User: A glycine lies among bulkier helical residues at this site on a DUF7660 domain-containing protein from the Terrabacteria group. What suits such a surface?

Target: MLRGRDQVLDALDELLAELRAYAAWENSTLETFLDAFAALLGSIENAYVNSGRPVPDDAWAVVADAVRGARFYE

Starting antibody Fv: VH: EVQLVQSGAEVKKPGASVKVSCKASGYISPRRVMHWVRQAPGQGLEWIGGIIPAYGDTYYRRKFQGRVTMTADTSTSTVYMELSSLRSEDTAVYYCARLPPLIPIGPDGVDYWGQGTLVTVSS VL: DVQVTQSPSSLSASVGDRVTITCRSSQSLEIFLGFNGLSWYLHKPGKAPQLLIYDASNRASGVPDRFSGSGSGTDFTLTISSLQPEDFATYYCLQRRSPEATFGQGTKVEIK

In silico complex, binder last:
Amino acid sequence: MLRGRDQVLDALDELLAELRAYAAWENSTLETFLDAFAALLGSIENAYVNSGRPVPDDAWAVVADAVRGARFYE
Amino acid sequence: EVQLVQSGAEVKKPGASVKVSCKASGYISPRRVMHWVRQAPGQGLEWIGGIIPAYGDTYYRRKFQGRVTMTADTSTSTVYMELSSLRSEDTAVYYCARLPPLIPIGPDGVDYWGQGTLVTVSS
Amino acid sequence: DVQVTQSPSSLSASVGDRVTITCRSSQSLEIFLGFNGLSWYLHKPGKAPQLLIYDASNRASGVPDRFSGSGSGTDFTLTISSLQPEDFATYYCLQRRSPEATFGQGTKVEIK
């Protein structure tokens, strides 16, 4: 069992539930979401620094954070 | 150095449409949202919607859905907001704005606002 | 449907007073990594709104240090530690948890 994988699955479930509920959502097209996700993932260390958090050692946690952040990233 | 310059004041009759332009005079990323905000006389600030110029994706406050259209021309660094079926309560100063990003990645303590465009709807 | 409510609607104060304005949201404004989608603006007639605070507590560029923001989640506060004559204005919180943003009703600060 891949330890930590559930973090990414949980993030995806959250986003899918919001999308299905017709909630307002930035980056709501596939193209804008993928662009935002890639950009955020590429610079996410700055988000940890600016939030006063250490960068996780766990890559699953970092990816889950990027998934959650991509809907807001601009 | 970045300035947002809006089109001039408009006087309209009820039922007409108005289209306000907002042009950036310096570099401004077309991948970030340009917002539109208004203030009617004696009222507070009201968010109308926003557009991502590079993609054309729009986000409208529900009360304006069906009456507002936002467009962008990235070749001229200009965004537009068109409001149709005007009523007297649409009389307001309309602003375009580049707000700070929700996720602060860099030095994010700067926003940019246009000078405002007065739209008057009267018989 | 995220709603924000400011308190008070108006207040009168003297130069040098400490002023506190609150903003309450119907839903948590906490987003990714504990950032909060909450900003504070100052607005004077005939001028564009001026950003004071972003991410609940970060002072915008050029804003005097007498302005501070605090809070997280649903409860937020703007504090002016020593009111100056130029601080006569209407103050707004702005929530941006999602692309549909909402301003508070405004707090008019009048100098006695």

Expert: Every verdict on binding here, like every structure, comes from computation rather than experiment. Numbering is sequential along each chain. Antibody positions are marked VH or VL, and their contact partners belong to the target.

User: Imagine the first trial changes only VL F32→W, in CDR-L1. How does affinity compare?

Expert: Predicted affinity is higher. Phenylalanine lies against L40, I44, A47, D65 and that glycine, G69. Tryptophan keeps them all, reaches R68 and hydrogen-bonds to the D65 backbone. Its broader ring and NH donor probably explain the gain. This becomes the working design.

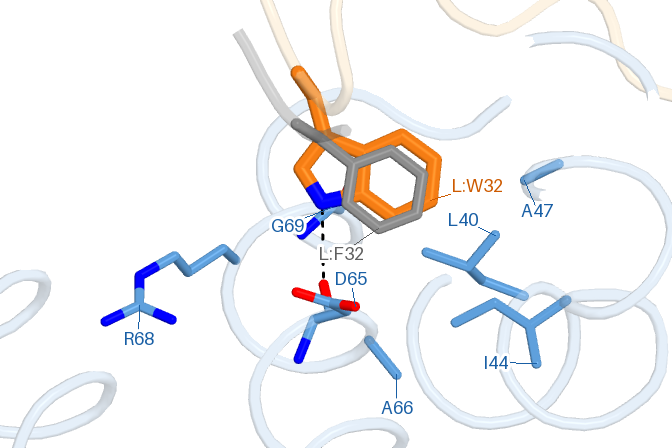
VL F32→W near L40, I44, D65 and G69, with the old side chain gray, the new orange and target residues blue. These views use one predicted model apiece and draw its polar contacts as dashes; only those that persist from model to model count as bonds in the text.

User: Is binding worse after VH I105→L in CDR-H3 with VL W32→R?

Expert: Yes, it is predicted to be far worse. The original residues cover N46, A47, Y73 and the G69 patch, but the variant cannot be placed reliably. Burying a charge may be costly, though no contacts confirm that.

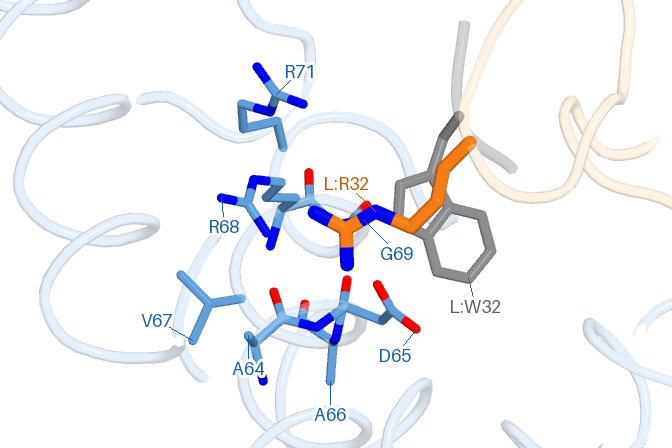
VL W32→R, laid onto the earlier design's pose, near D65, R68 and G69.

User: How does the binder compare following VL G34→L in CDR-L1 and VL S98→D in CDR-L3?

Expert: It is expected to bind far worse. The glycine only grazes R53, while the serine hydrogen-bonds to E26 and touches F72. The variant's placement is uncertain, so crowding by leucine and repulsion between aspartate and E26 remain guesses.

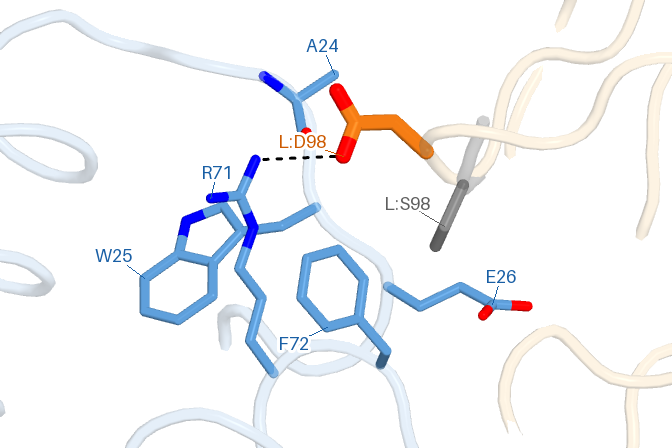
VL S98→D near W25, E26 and F72.

User: Is VH V33→A in CDR-H1 with VH Y59→L in CDR-H2 beneficial, detrimental or neutral?

Expert: Detrimental, as modelled. Both positions lose contact with E26, and the valine's backbone hydrogen bond to E74 goes too. The smaller side chains may leave this acidic area poorly covered.

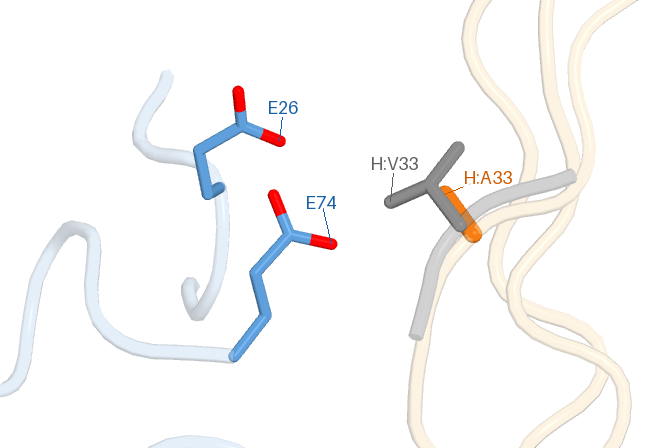
VH V33→A near E26 and E74.

User: Does VH V33→R with VH D57→K, in CDR-H2, improve binding, or is it a liability?

Expert: It improves predicted binding. Arginine forms a salt bridge with E26, which valine merely rests against. Lysine hydrogen-bonds to S28, whereas aspartate hardly reaches the target. Positive charge plausibly suits this acidic area, though neither substitution is isolated. Both enter the working design.

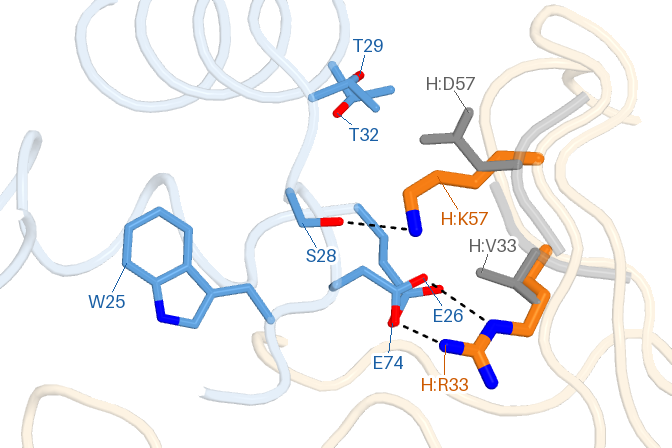
VH D57→K and VH V33→R near E26, S28 and E74.

User: Is binding better after VH Y55→H in CDR-H2 with VL W32→Y, or not?

Expert: No, it is computed to be far worse. Histidine preserves the contacts with E31, T32 and D35. The new tyrosine keeps the D65 hydrogen bond but loses L40, I44 and A47, suggesting that this bond cannot stand in for hydrophobic packing.

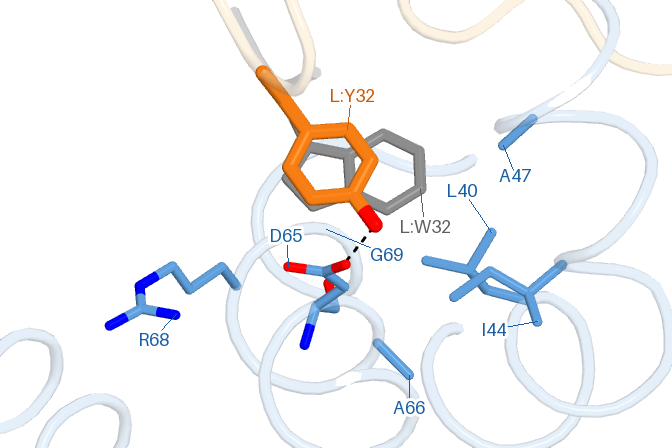
VL W32→Y near L40, I44, A47 and D65.

User: Suppose only VH Y55→L and VH I105→V differ from the working design. What happens to affinity?

Expert: Predicted affinity is lower. Leucine lacks tyrosine's hydrogen bond to D35 and only brushes E31 and T32. Valine still meets A47 and Y73, so the lost tyrosine seems the likelier cause.

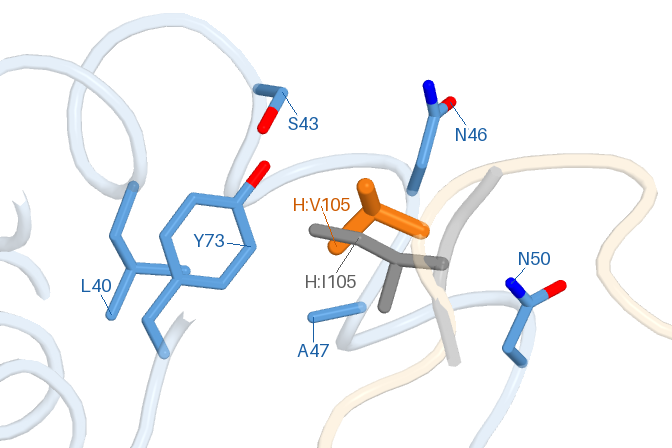
VH I105→V near S43, N46, A47 and Y73.

User: Do VH R31→E in CDR-H1 and VL F35→N in CDR-L1 make a worse binder?

Expert: Yes, by prediction. Glutamate replaces a salt bridge to D35 with a nearby like charge, and asparagine gives up phenylalanine's packing against A47, N50 and S51. Either could hurt.

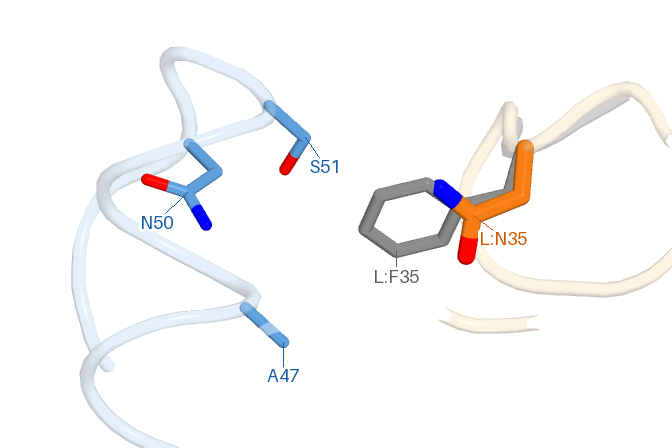
VL F35→N near A47, N50 and S51.

User: Following VH Y59→P and VL R97→Y, in CDR-L3, how does binding compare?

Expert: Modelled binding is comparable. The old tyrosine's hydrogen bond to the E26 backbone disappears, as does arginine's faint touch on F72, and neither newcomer holds a contact. Both positions look peripheral here. The working design stays.

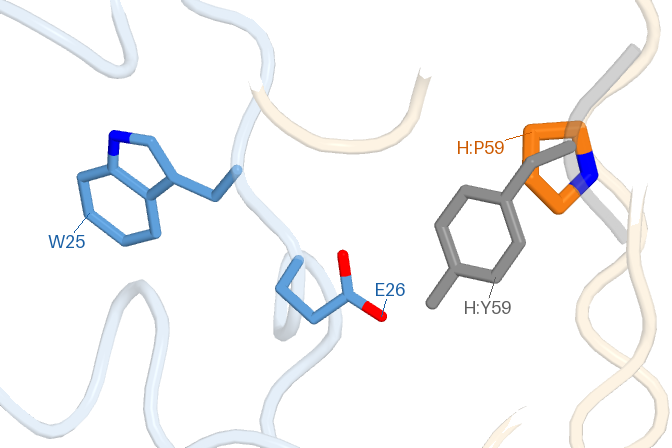
VH Y59→P near W25 and E26.

User: Which label fits VH L102→D, in CDR-H3, with VL S98→A: beneficial, detrimental or neutral?

Expert: Detrimental, in the prediction. Leucine touches F72 and bonds to E74 through its backbone, whereas aspartate brings negative charge close to E26 and E74. Alanine keeps F72 but loses serine's hydrogen bonds to E26. Repulsion and lost bonds may both contribute.

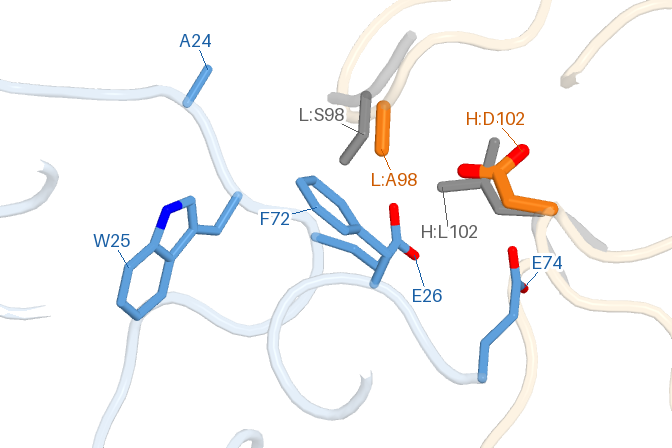
VL S98→A and VH L102→D near E26, F72 and E74.

User: Is VH R31→Y with VH Y55→I an improvement or a liability?

Expert: A predicted liability. D35 loses both its salt bridge and its hydrogen bond, although isoleucine still lies against E31 and T32. That carboxylate appears to want a cation or a well-placed donor.

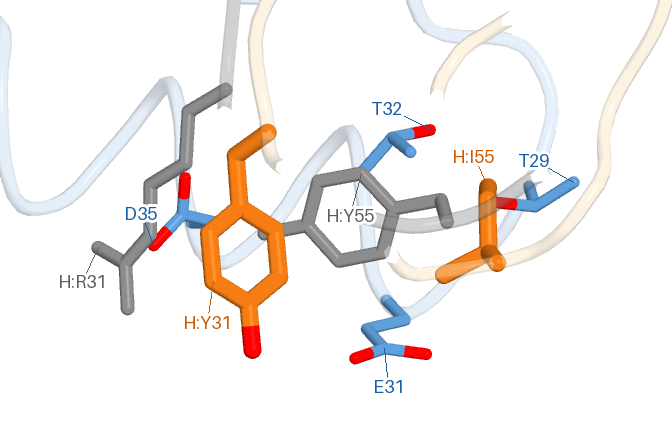
VH Y55→I and VH R31→Y near E31, T32 and D35.

User: Is binding better after VL W32→F with VL S98→G?

Expert: No, it is expected to be far worse. Phenylalanine here misses I44, A47 and the D65 hydrogen bond, while glycine drops serine's contacts with E26 and F72. The first trial suggests that the smaller ring accounts for some of the loss.

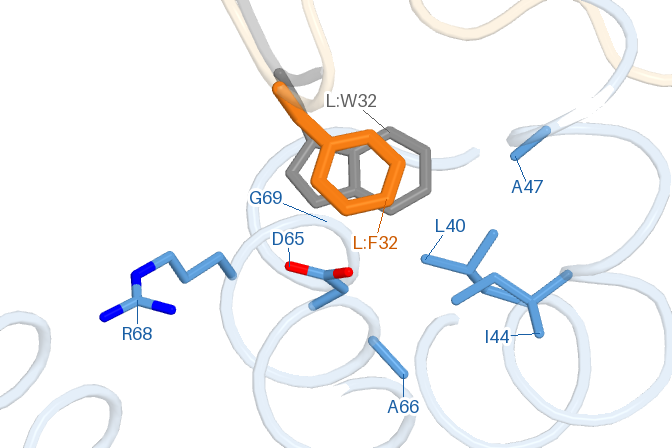
VL W32→F near L40, I44, A47 and D65.

User: Picture the working design with just VH R31→K and VH K57→D. Where does affinity land?

Expert: Higher, as computed, and both substitutions are carried forward. Lysine retains arginine's salt bridge to D35, while the restored aspartate loses the S28 hydrogen bond. Elsewhere, VH R33 takes over from VH Y59 in bonding to the E26 backbone, VH Y59 meets A24, and VL P99 meets W25. These shifts may help, since the substituted residues' own contacts don't explain the gain.

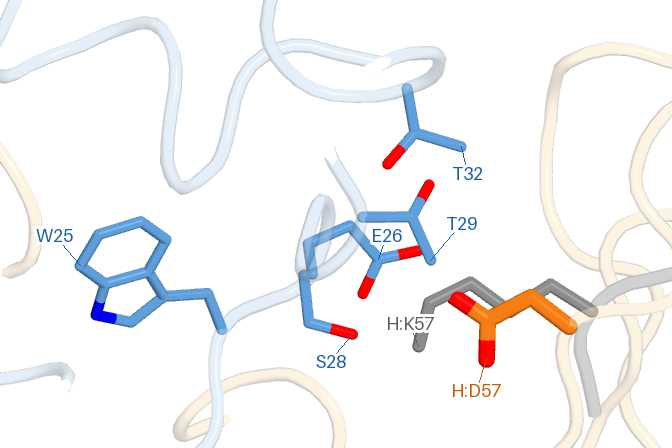
VH K57→D near E26 and S28.

User: Is binding worse after VH L102→Y?

Expert: No, it is predicted to be about the same. Tyrosine keeps the backbone bond to E74, adds packing and hydrogen-bonds to E26. However, VH R33 and VL S98 each lose a hydrogen bond to E26, so the changes may cancel. Leucine stays.

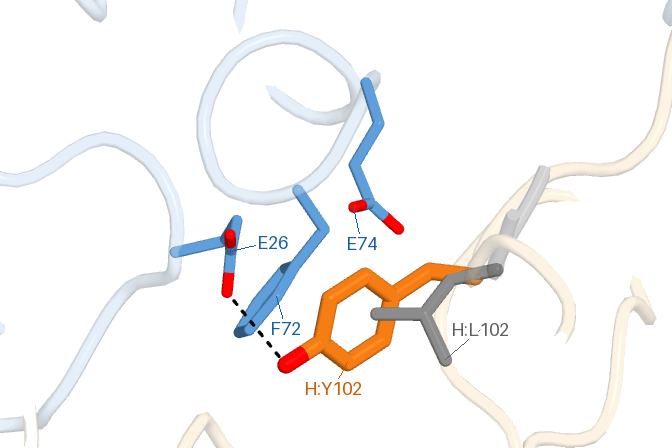
VH L102→Y near E26, F72 and E74.

User: How does the binder fare following VH P100→A in CDR-H3 and VL L33→M in CDR-L1?

Expert: It is expected to bind comparably. Proline and alanine both just skim E74. Methionine keeps leucine's packing against Y48 and R53 and adds A47 and D65, perhaps offsetting a lost backbone bond to R53. Neither is kept.

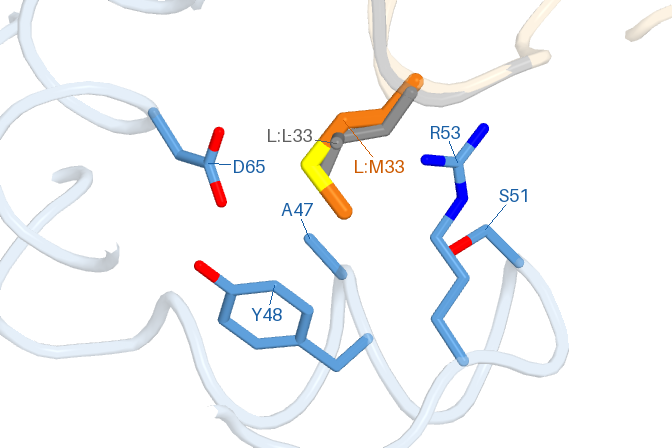
VL L33→M near A47, Y48, R53 and D65.

User: Beneficial, detrimental or neutral: VL W32→Y with VL S98→I?

Expert: Strongly detrimental, as modelled. Tyrosine loses L40, I44, A47 and the D65 hydrogen bond, and isoleucine holds neither of serine's partners, E26 and F72. Both losses probably matter.

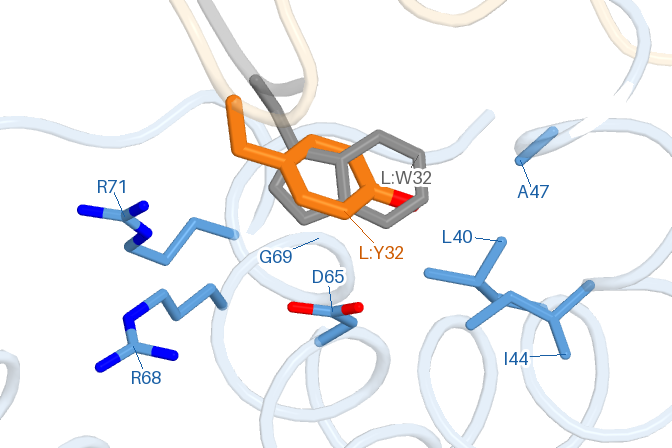
VL W32→Y near L40, I44, D65 and G69.

User: Does VL W32→L alone help binding or hinder it?

Expert: It greatly hinders predicted binding. Of tryptophan's partners, leucine keeps only R68 and G69, and CDR-H3 also loses contacts with F72 and E74. Hydrophobicity alone seems insufficient without the indole's reach and donor.

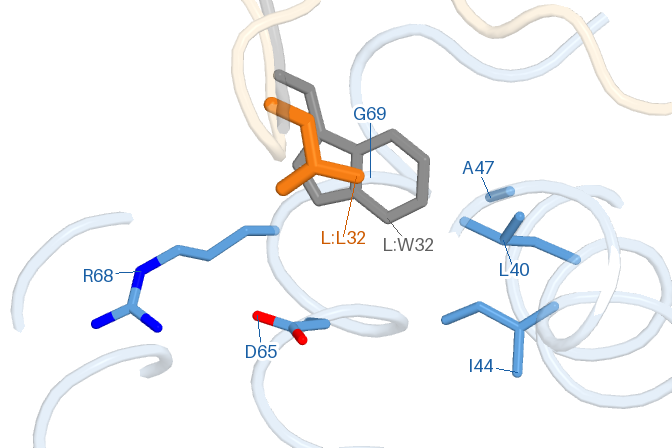
VL W32→L near L40, I44, R68 and G69.

User: Is binding better after VH I103→G and VH P104→A in CDR-H3, or not?

Expert: No, the prediction is far worse. Glycine removes isoleucine's packing against G69, F72 and Y73, and alanine loses proline's backbone hydrogen bond to N50. Both may also loosen the loop.

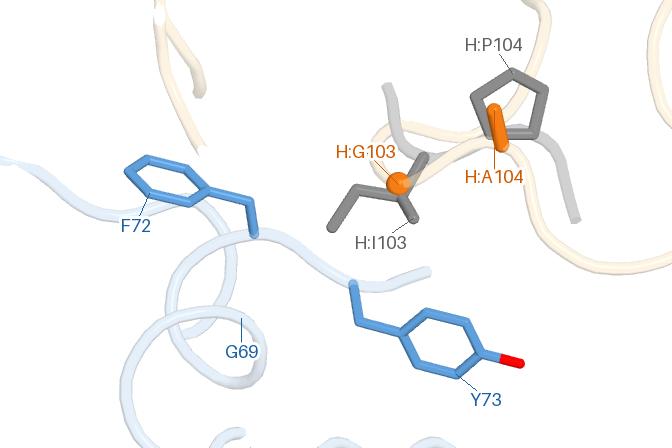
VH I103→G and VH P104→A near G69, F72 and Y73.

User: Which design ranks best overall?

Expert: The one carrying VH R31→K, VH V33→R and VL F32→W. Its predicted binding is far better than the start's, with moderate confidence in the modelled interface.

Final design: VH: EVQLVQSGAEVKKPGASVKVSCKASGYISPKRRMHWVRQAPGQGLEWIGGIIPAYGDTYYRRKFQGRVTMTADTSTSTVYMELSSLRSEDTAVYYCARLPPLIPIGPDGVDYWGQGTLVTVSS VL: DVQVTQSPSSLSASVGDRVTITCRSSQSLEIWLGFNGLSWYLHKPGKAPQLLIYDASNRASGVPDRFSGSGSGTDFTLTISSLQPEDFATYYCLQRRSPEATFGQGTKVEIK

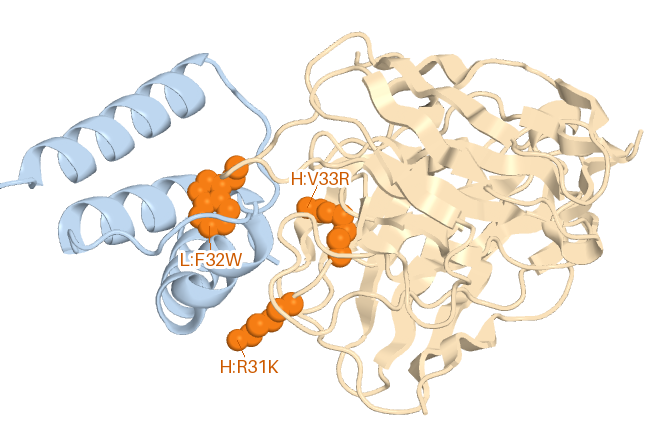
The whole final complex, target pale blue and binder pale orange, with side chains that differ from the start as orange spheres.

User: What does this target want from a binder?

Expert: The predictions most clearly favor tryptophan at VL 32, spanning L40, I44, A47 and G69 while bonding to the D65 backbone. Paired substitutions give less direct support for hydrophobic packing by VH I103 and VL F35, and for proline at VH 104.

Along the acidic surface, they favor cations and donors: VH K31 and VH Y55 for D35, and VH R33 and a small hydroxyl at VL 98 for E26. There is room for tyrosine at VH 102 or methionine at VL 33.

They disfavor smaller residues at VL 32, trimming CDR-H3 where it covers F72 and Y73, and acidic side chains at VH 31, VH 102 or VL 98, which face the target's own carboxylates.